# Side-chain replacements in a minibinder against a Bacteroidota PIN domain protein

The site on this PIN domain protein from Bacteroidota posed a problem of mixed chemistry: nonpolar side chains lay among acidic and basic ones. A binder had to cover the greasy patches without burying charges that lacked a partner.

Target sequence: MKLRVYIDTSVVGGYFDEEFEDVTKLFFDRVFKKDFLVYFSEVSEAELSLAPDFVKDLKSKIPIDCYRFLELDDESRELAETYINEKVLGKASLDDAFHIAVATVNRLDVLVSWNFKHIVNYDKIKLFNSINLRLGYPLIEIRSPKEFVRYESND

Starting binder, 92 residues: QEFDKEEVKEFFKKMLENEEIYKEFKEIVEELAELKDEESQKRLLIIALLIMKREFKDNDFFKDYLKSFLNNKELFEFFFEIIKEVIKEIKQ

Co-folded model of the target and the binder:
Amino acid sequence: MKLRVYIDTSVVGGYFDEEFEDVTKLFFDRVFKKDFLVYFSEVSEAELSLAPDFVKDLKSKIPIDCYRFLELDDESRELAETYINEKVLGKASLDDAFHIAVATVNRLDVLVSWNFKHIVNYDKIKLFNSINLRLGYPLIEIRSPKEFVRYESND
Amino acid sequence: QEFDKEEVKEFFKKMLENEEIYKEFKEIVEELAELKDEESQKRLLIIALLIMKREFKDNDFFKDYLKSFLNNKELFEFFFEIIKEVIKEIKQ
């Protein structure tokens, strides 16, 4: 059974960012080989629709049989708003809260992101998962693309 | 590619006539006005439009415009400029 991997838009953008591109390309090599299922949400789709064409072109190369789409639903909205109301994230990061909430409500295996400030953040991950556990959700694993590809490489 | 600015203004006019849509739009503008930078405002606006699209899915006119704003960069940017002018008026 393949891993169910949620990515936010920072992972797609990282393919073209000098700082992150080497690792991000390794991550996408795994995607193109269909090593795992890649999940996008309605939030990430809207953000990508407004992105430059070269970013949208990368997304279009994802094999259709490993691509998955998650609707924004009321349960995910309610959980994202809980992260905001408990001040784990500020209102300016409501989209980040939605990424985490959608991945959590849909019980995905891992959320992968380059967003160290608000998502791949040790103290914030503890707070997200404290809320998740209290509300009866599974804990969500959150990793950077670097952590994700290194763990799978068996050096 | 090119959008009709008169159609966007007509959307605004119709939006203001629907009390439920007007109330939610007003709340969104007030939340955006609390943010200091345009990038944060645009990010929140995307979320707000997605929520409104879901809440008002049975209103075909409104739904079609929200789809356009979320799929057309030029149209989204024009709508955001209108929002910024409304924010300036609120802050006076």
């Amino acid at each position: 059974m393949k891993l169910r991997v949620y990515i936010d838009t920072s992972v797609v953008g990282g393919y073209f960012d000098e700082e992150f591109e080497d690792v991000t390309k390794l991550f996408f090599d795994r995607v193109f080989k269909k090593d795992f299922l890649v999940y996008f949400s309605e939030v990430s789709e809207a953000e990508l629709s407004l992105a430059p064409d070269f970013v949208k072109d990368l997304k279009s190369k994802i094999p259709i049989d490993c691509y998955r789409f998650l609707e924004l639903d009321d349960e995910s909205r309610e959980l994202a708003e809980t992260y905001i109301n408990e001040k784990v994230l500020g209102k300016a990061s409501l989209d980040d809260a939605f990424h985490i909430a959608v991945a959590t409500v849909n019980r995905l295996d891992v959320l992968v992101s380059w967003n160290f400030k608000h998502i791949v953040n040790y103290d914030k991950i503890k707070l997200f998962n404290s809320i998740n556990l209290r509300l009866g959700y599974p804990l969500i694993e959150i990793r950077s693309p670097k952590e994700f590809v290194r763990y799978e490489s068996n050096d | 590619q090119e959008f009709d600015k008169e159609e966007v203004k007509e959307f605004f006019k119709k939006m203001l006539e629907n009390e439920e849509i007007y109330k939610e739009f007003k709340e969104i503008v007030e939340e955006l006005a609390e943010l200091k930078d345009e990038e944060s405002q645009k990010r929140l606006l995307i979320i707000a439009l997605l929520i409104m699209k879901r809440e008002f899915k049975d209103n075909d006119f409104f739904k079609d415009y929200l789809k356009s704003f979320l799929n057309n960069k030029e149209l989204f940017e024009f709508f955001f400029e209108i929002i910024k002018e409304v924010i300036k008026e609120i802050k006076q």

All structures and binding outcomes here were computed, so experiments might show something different. Residues belong to the binder unless marked as the target's.

The starting design, the first running best, bound in the model mainly through helix 3. I46, I47, L50 and I51 made nonpolar contacts, while R43, K53, R54 and E55 formed salt bridges.

## E34->Q + L35->R + E55->D

On this prediction, E34->Q + L35->R + E55->D would make binding much weaker. The mutant could not be placed reliably on the target. Previously, loop residue L35 had rested on target A92, E55 had paired with target R77, and E34 had made no lasting contact. A charge at 35 or a shorter acid at 55 could have been responsible.

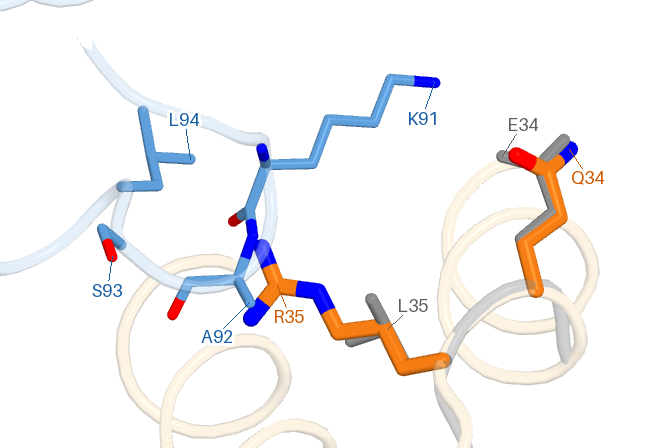
L35->R and E34->Q overlaid on the earlier pose near target K91, A92, S93 and L94, with old side chains gray, new ones orange and target residues blue. Each close-up shows one of several predicted models, with close polar atoms joined by dashes; some don't hold up in repeat predictions, and the text doesn't count them.

## E31->Q + R43->K + L70->P

Modelled binding was evaluated for E31->Q + R43->K + L70->P, which hurt it badly. K43 kept the salt bridges to target D95 and D96, and position 31 stayed peripheral. P70 met target E45, but the binder shifted and I47 lost target V43 and F98. Proline may have distorted helix 4, although its effect was not isolated.

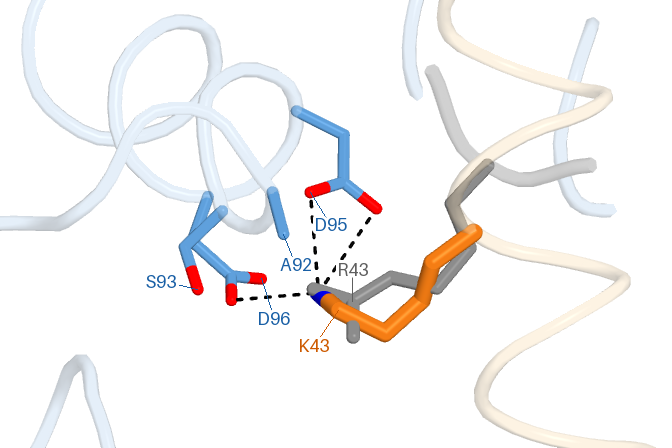
R43->K beside target A92, S93, D95 and D96.

## I47->A + A48->R + N71->S

With I47->A + A48->R + N71->S, predicted binding got better, and this mutant became the running best. A47 gave up target V43 but still met target L94, D95 and F98. R48 reached target L94, which alanine had not, while S71 stayed marginal in helix 4. The bridge from E55 to target R77 disappeared. A smaller residue at 47 may have seated helix 3 more comfortably, or the long arginine stem at 48 may have added useful packing.

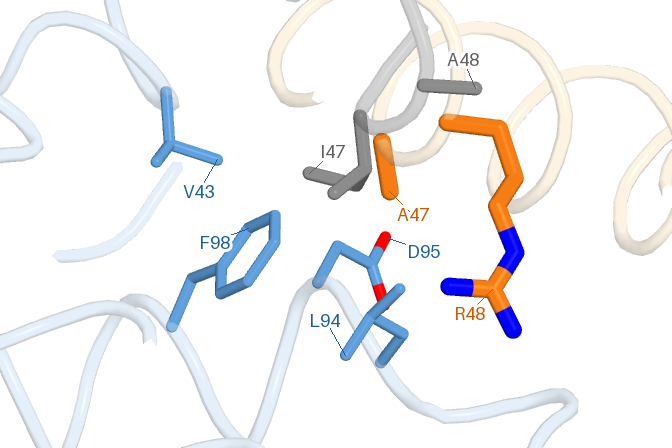
I47->A and A48->R with target V43, L94, D95 and F98.

## R43->L + I46->V + R54->Q

Predicted affinity for R43->L + I46->V + R54->Q was sharply down, and no dependable complex emerged. The replacements removed the charges that had paired with target D95 and D96 (from R43) and D74 (from R54). They also shortened a side chain lying on target E47 and L50. Lost charge pairing was a plausible cause.

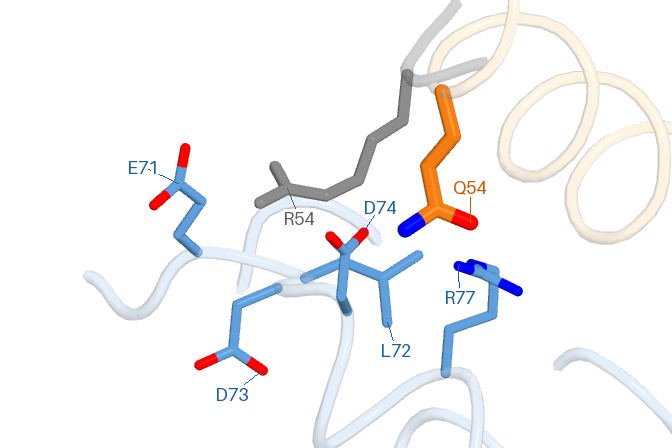
R54->Q overlaid on the earlier pose near target E71, L72, D73, D74 and R77.

## A47->Q + L50->I + K53->Q

The binder with A47->Q + L50->I + K53->Q was expected to bind far less avidly than the running best. Its position was uncertain. Glutamine brought a larger, polar group to the spot facing target L94 and F98, and at 53 it removed the charge paired with target E42. Isoleucine reshaped the side chain that had covered target V43 and A46.

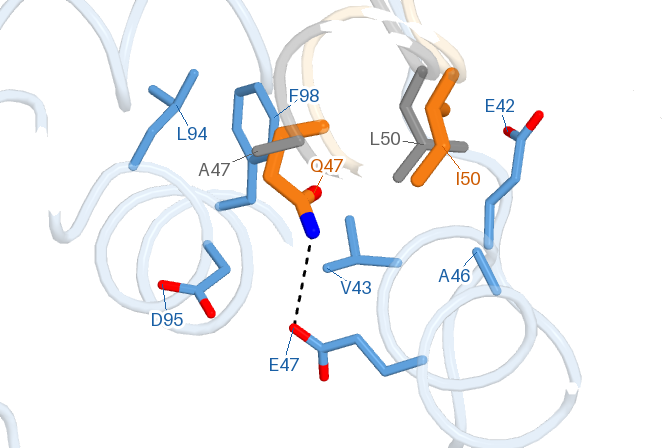
A47->Q and L50->I with target E42, V43, A46, E47, L94, D95 and F98.

## R43->Y + A47->M + L50->H

On this prediction, R43->Y + A47->M + L50->H would weaken binding greatly. The model settled on no clear arrangement. Tyrosine could not replace arginine's charge beside target D95 and D96, methionine needed more room than alanine, and histidine brought polarity to target V43 and A46. Any of these might have disrupted the fit.

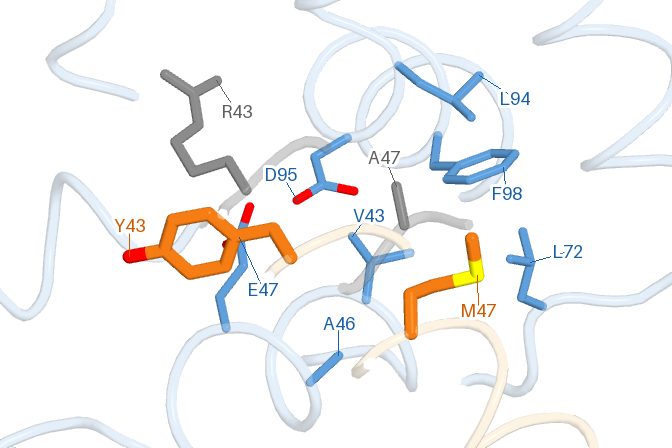
R43->Y and A47->M with target V43, A46, E47, L72, L94, D95 and F98.

## L50->N + F69->E + L70->Q

Computed binding was evaluated for L50->N + F69->E + L70->Q, which harmed it severely and left the docking unresolved. L50 had sat against target E42, V43 and A46, whereas F69 and L70 had only grazed the target. Making all three polar probably cost nonpolar packing, and may also have unsettled helix 4.

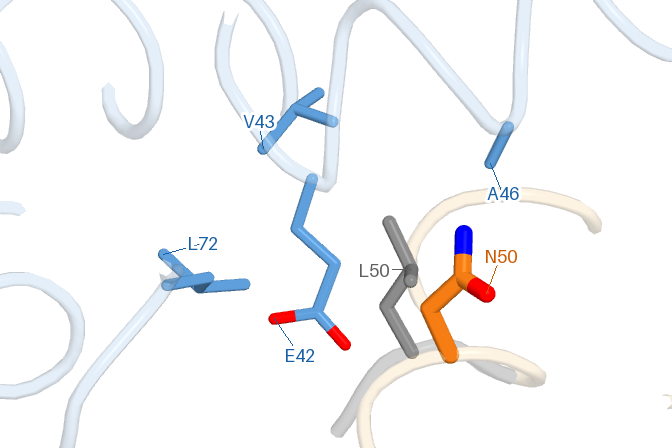
L50->N overlaid on the earlier pose near target E42, V43, A46 and L72.

## I46->Q + R48->I + L70->M

When it came to I46->Q + R48->I + L70->M, predicted binding got much worse. Q46 hydrogen-bonded to the backbone of target A46, and M70 made a backbone hydrogen bond with target S49. However, position 46 lost target L50, position 48 lost target L94, and R43 and A47 no longer pressed against target D95. The new hydrogen bonds apparently did not repay the lost packing.

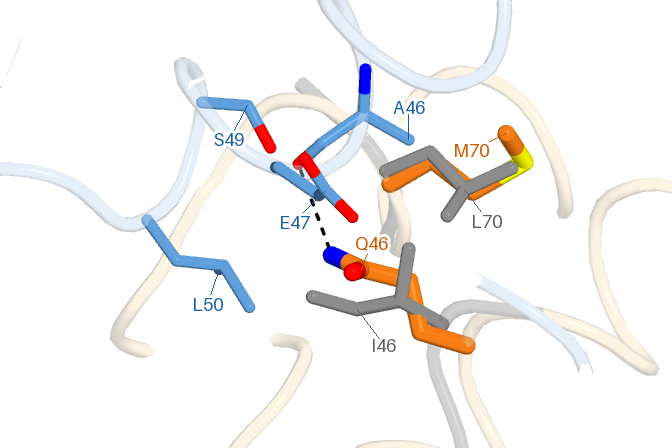
I46->Q and L70->M with target A46, E47, S49 and L50.

## I46->L + S71->K + I87->V

Predicted affinity for I46->L + S71->K + I87->V was essentially flat, so the mutant was not carried forward. L46 kept target E47 and L50 and added target A46, while A47 lost target D95. K71 only brushed target S49, and V87 stayed off the interface. Leucine seemed an acceptable nonpolar substitute at 46.

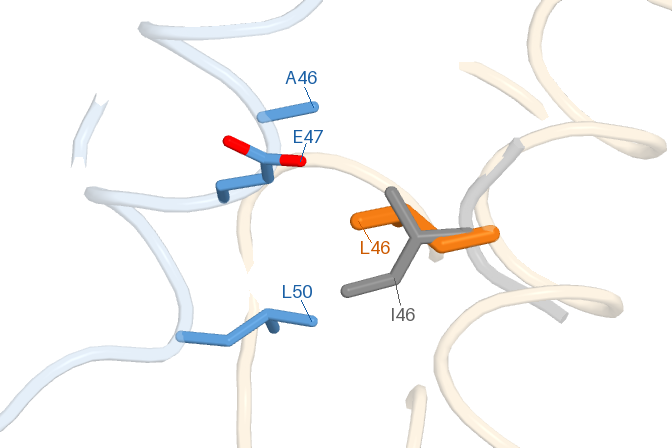
I46->L with target A46, E47 and L50.

## R43->I + I46->F + S71->R

The binder with R43->I + I46->F + S71->R was expected to bind much less avidly than the running best, and its placement was unreliable. Isoleucine offered no charge to target D95 and D96, and phenylalanine may have crowded target E47 and L50. Position 71 had contributed little contact beforehand.

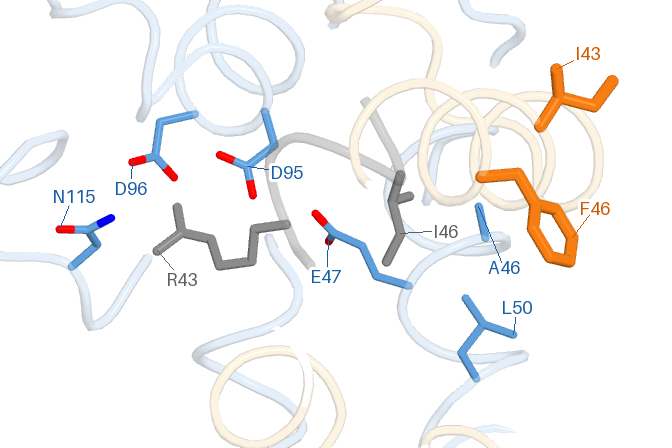
R43->I and I46->F overlaid on the earlier pose near target A46, E47, L50, D95, D96 and N115.

## I46->L + I51->W + R54->V

On this prediction, I46->L + I51->W + R54->V would make binding stronger, and the mutant became the running best. L46 again added target A46. W51 kept target R77 and F98 and extended to target E81 and L94, plausibly because its broad ring could cover both nonpolar groups and the stems of charged ones.

V54 gave up the salt bridge to target D74 but nestled against target L72, D73, D74 and R77, and loop residue K57 took over the bridge. L70 gained packing on target A46 and a backbone hydrogen bond with target S49. L35 lost target A92, and L44 lost target L94. Since I46->L had appeared in a neutral mutant, the gain more likely involved 51 or 54, though neither was tested alone.

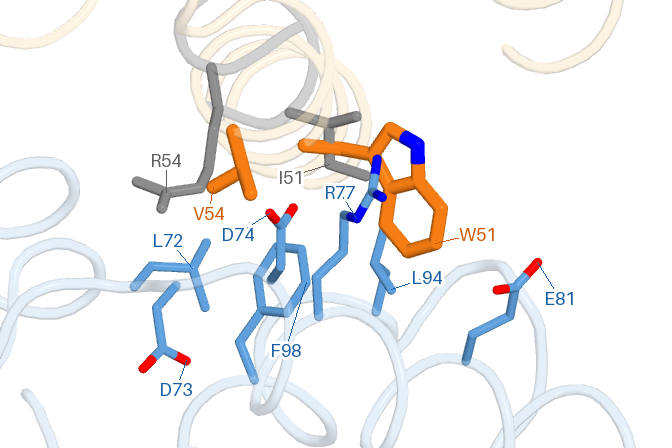
R54->V and I51->W with target L72, D73, D74, R77, E81, L94 and F98.

## R48->M + L50->R + W51->Y

Modelled binding was evaluated for R48->M + L50->R + W51->Y, which hurt it heavily. No credible binding mode was found. Arginine put a charge where L50 had met target V43, A46 and F98, probably a poor trade even with target E42 nearby. Tyrosine offered a smaller ring at 51, while R48 had by then only skimmed target L94.

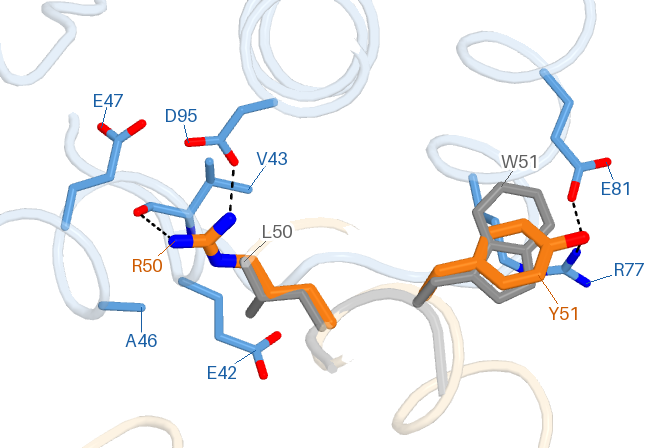
L50->R and W51->Y with target E42, V43, A46, E47, R77, E81 and D95.

## R43->E + R48->Y + L50->K

With R43->E + R48->Y + L50->K, predicted binding got far worse, and the complex was poorly defined. Glutamate would be expected to repel target D95 and D96, and lysine again brought charge to the nonpolar patch under 50. Those clashes in chemistry seemed likelier causes than tyrosine at the peripheral position 48.

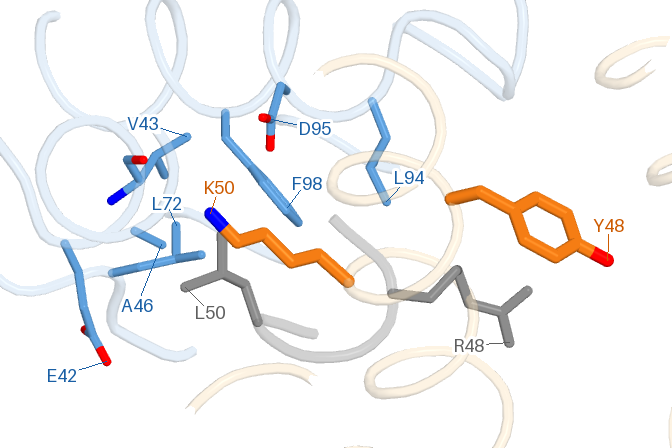
L50->K and R48->Y with target E42, V43, A46, L72, L94, D95 and F98.

## A47->V + W51->V + V54->P

Predicted affinity for A47->V + W51->V + V54->P was steeply down. V47 retained alanine's partners, but V51 reached only target F98, and P54 made no lasting contact. K57 lost its bridge to target D74, and both L50 and L70 left target A46. A smaller side chain at 51 and a helix-disrupting proline probably loosened this end of helix 3.

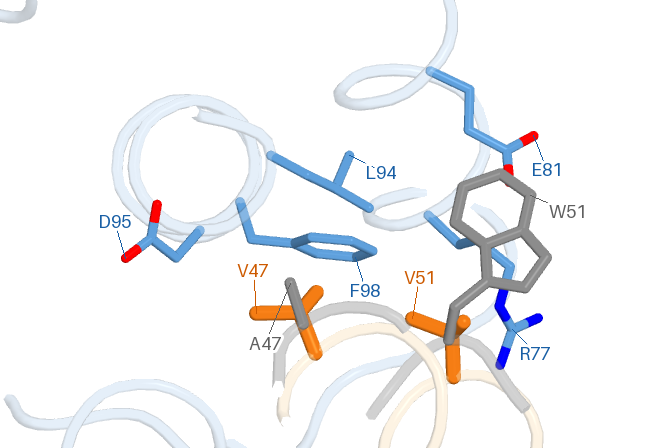
W51->V and A47->V with target R77, E81, L94, D95 and F98.

## L46->F + A47->F + L70->W

The binder with L46->F + A47->F + L70->W was expected to bind far less avidly than the running best. F46 lost target E47, and F47 lay against target E47 and D95, having left target L94 and F98. W70 lacked the hydrogen bond to target S49, and K73 and F76 of helix 5 came away from target L50. Together, the rings seemed too bulky for this surface.

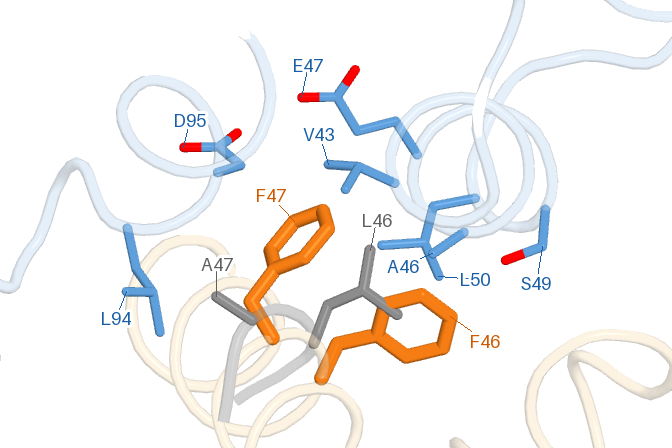
A47->F and L46->F with target V43, A46, E47, S49, L50, L94 and D95.

## R43->H + W51->E + S71->T

On this prediction, R43->H + W51->E + S71->T would make binding weaker. H43 offered a hydrogen bond to target D95 in place of arginine's salt bridges. E51 still touched target R77, but lost target L94 and F98 and sat near the like charge of target E81. T71 stayed marginal. Renewed contacts from L35 and R48 evidently did not compensate.

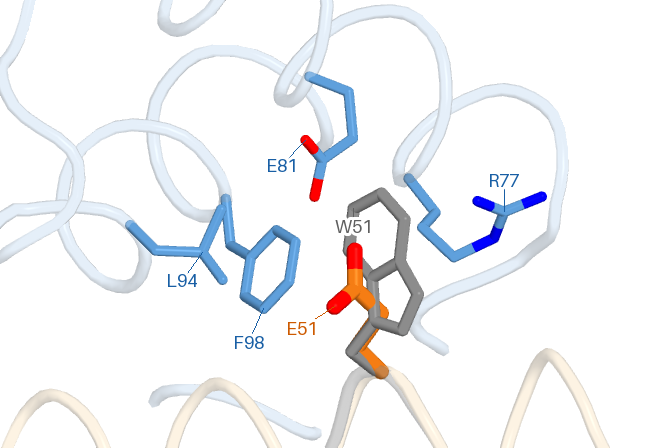
W51->E with target R77, E81, L94 and F98.

## L50->I + K57->R + K73->E

Computed binding was evaluated for L50->I + K57->R + K73->E, which hurt it. I50 kept target V43 and A46 but lost target E42 and F98, suggesting that shape mattered as well as hydrophobicity. R57 preserved the bridge to target D74 but approached the positive target R77. E73 only grazed target L50. W51 gained a backbone hydrogen bond with target R77 while losing target L94.

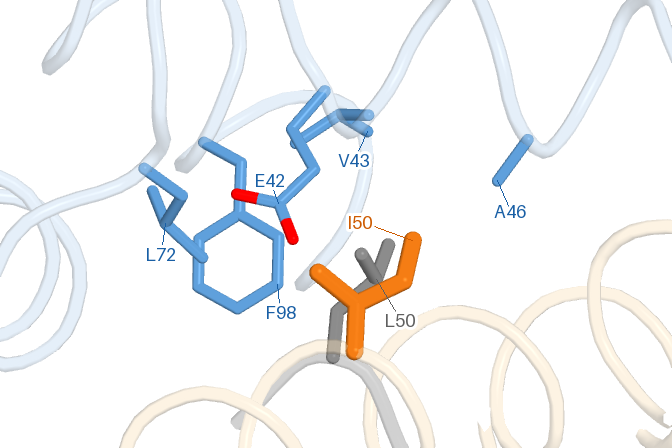
L50->I with target E42, V43, A46, L72 and F98.

## L46->Y + W51->R + K53->Q

When it came to L46->Y + W51->R + K53->Q, predicted binding got much worse, with no trustworthy placement. Tyrosine added bulk against target A46, E47 and L50. Arginine removed the ring covering target L94 and F98 and risked repelling target R77, while glutamine removed the charge paired with target E42. Their separate effects remained unresolved.

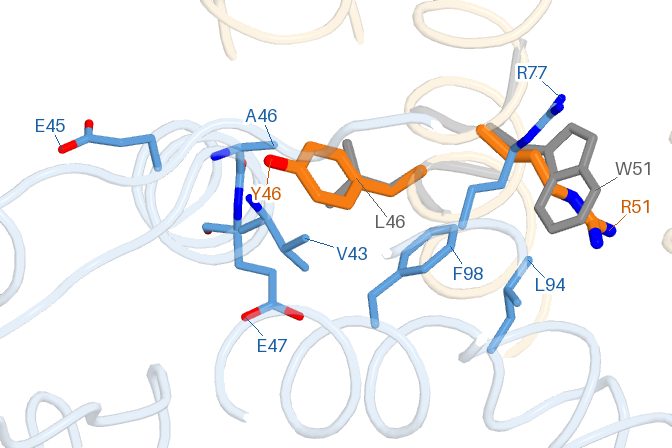
L46->Y and W51->R overlaid on the earlier pose near target V43, E45, A46, E47, R77, L94 and F98.

## What the predictions favored

The best design overall combined I47->A + A48->R + N71->S with I46->L + I51->W + R54->V. It was predicted to bind better than the start, and its interface was modelled with confidence.

Final binder: QEFDKEEVKEFFKKMLENEEIYKEFKEIVEELAELKDEESQKRLLLARLLWMKVEFKDNDFFKDYLKSFLSNKELFEFFFEIIKEVIKEIKQ

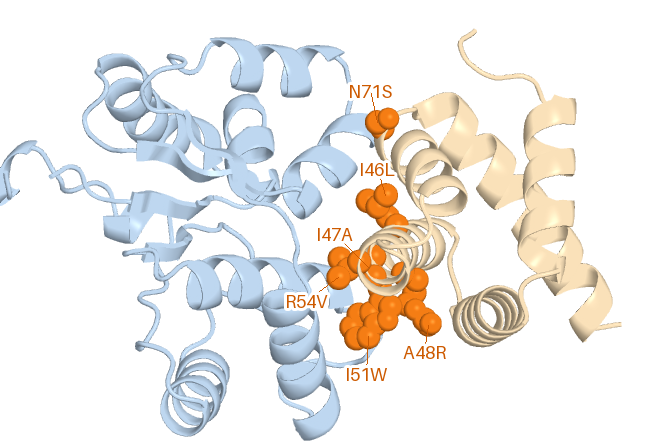
The final complex, with the target pale blue, the binder pale orange and side chains that differ from the start as orange spheres.

Because replacements always came in groups, the preferences at single positions were inferences. The predictions favored a nonpolar face on helix 3: leucine or isoleucine at 46 against target E47 and L50, a small alanine at 47 against target L94 and F98, and leucine at 50 over target V43, A46 and F98. Tryptophan at 51 spanned target R77, E81, L94 and F98, with a compact valine at 54 beside target L72 to D74.

Around this face they favored positive charges, with R43 meeting target D95 and D96, K53 meeting target E42, and K57 meeting target D74. L70, K73 and F76 added packing along target A46 to L50.

They disfavored mutants carrying polar or charged residues at 50, smaller or charged residues at 51, aromatic rings at 46 or 47, neutral or acidic residues at 43, or proline within the contacting helices.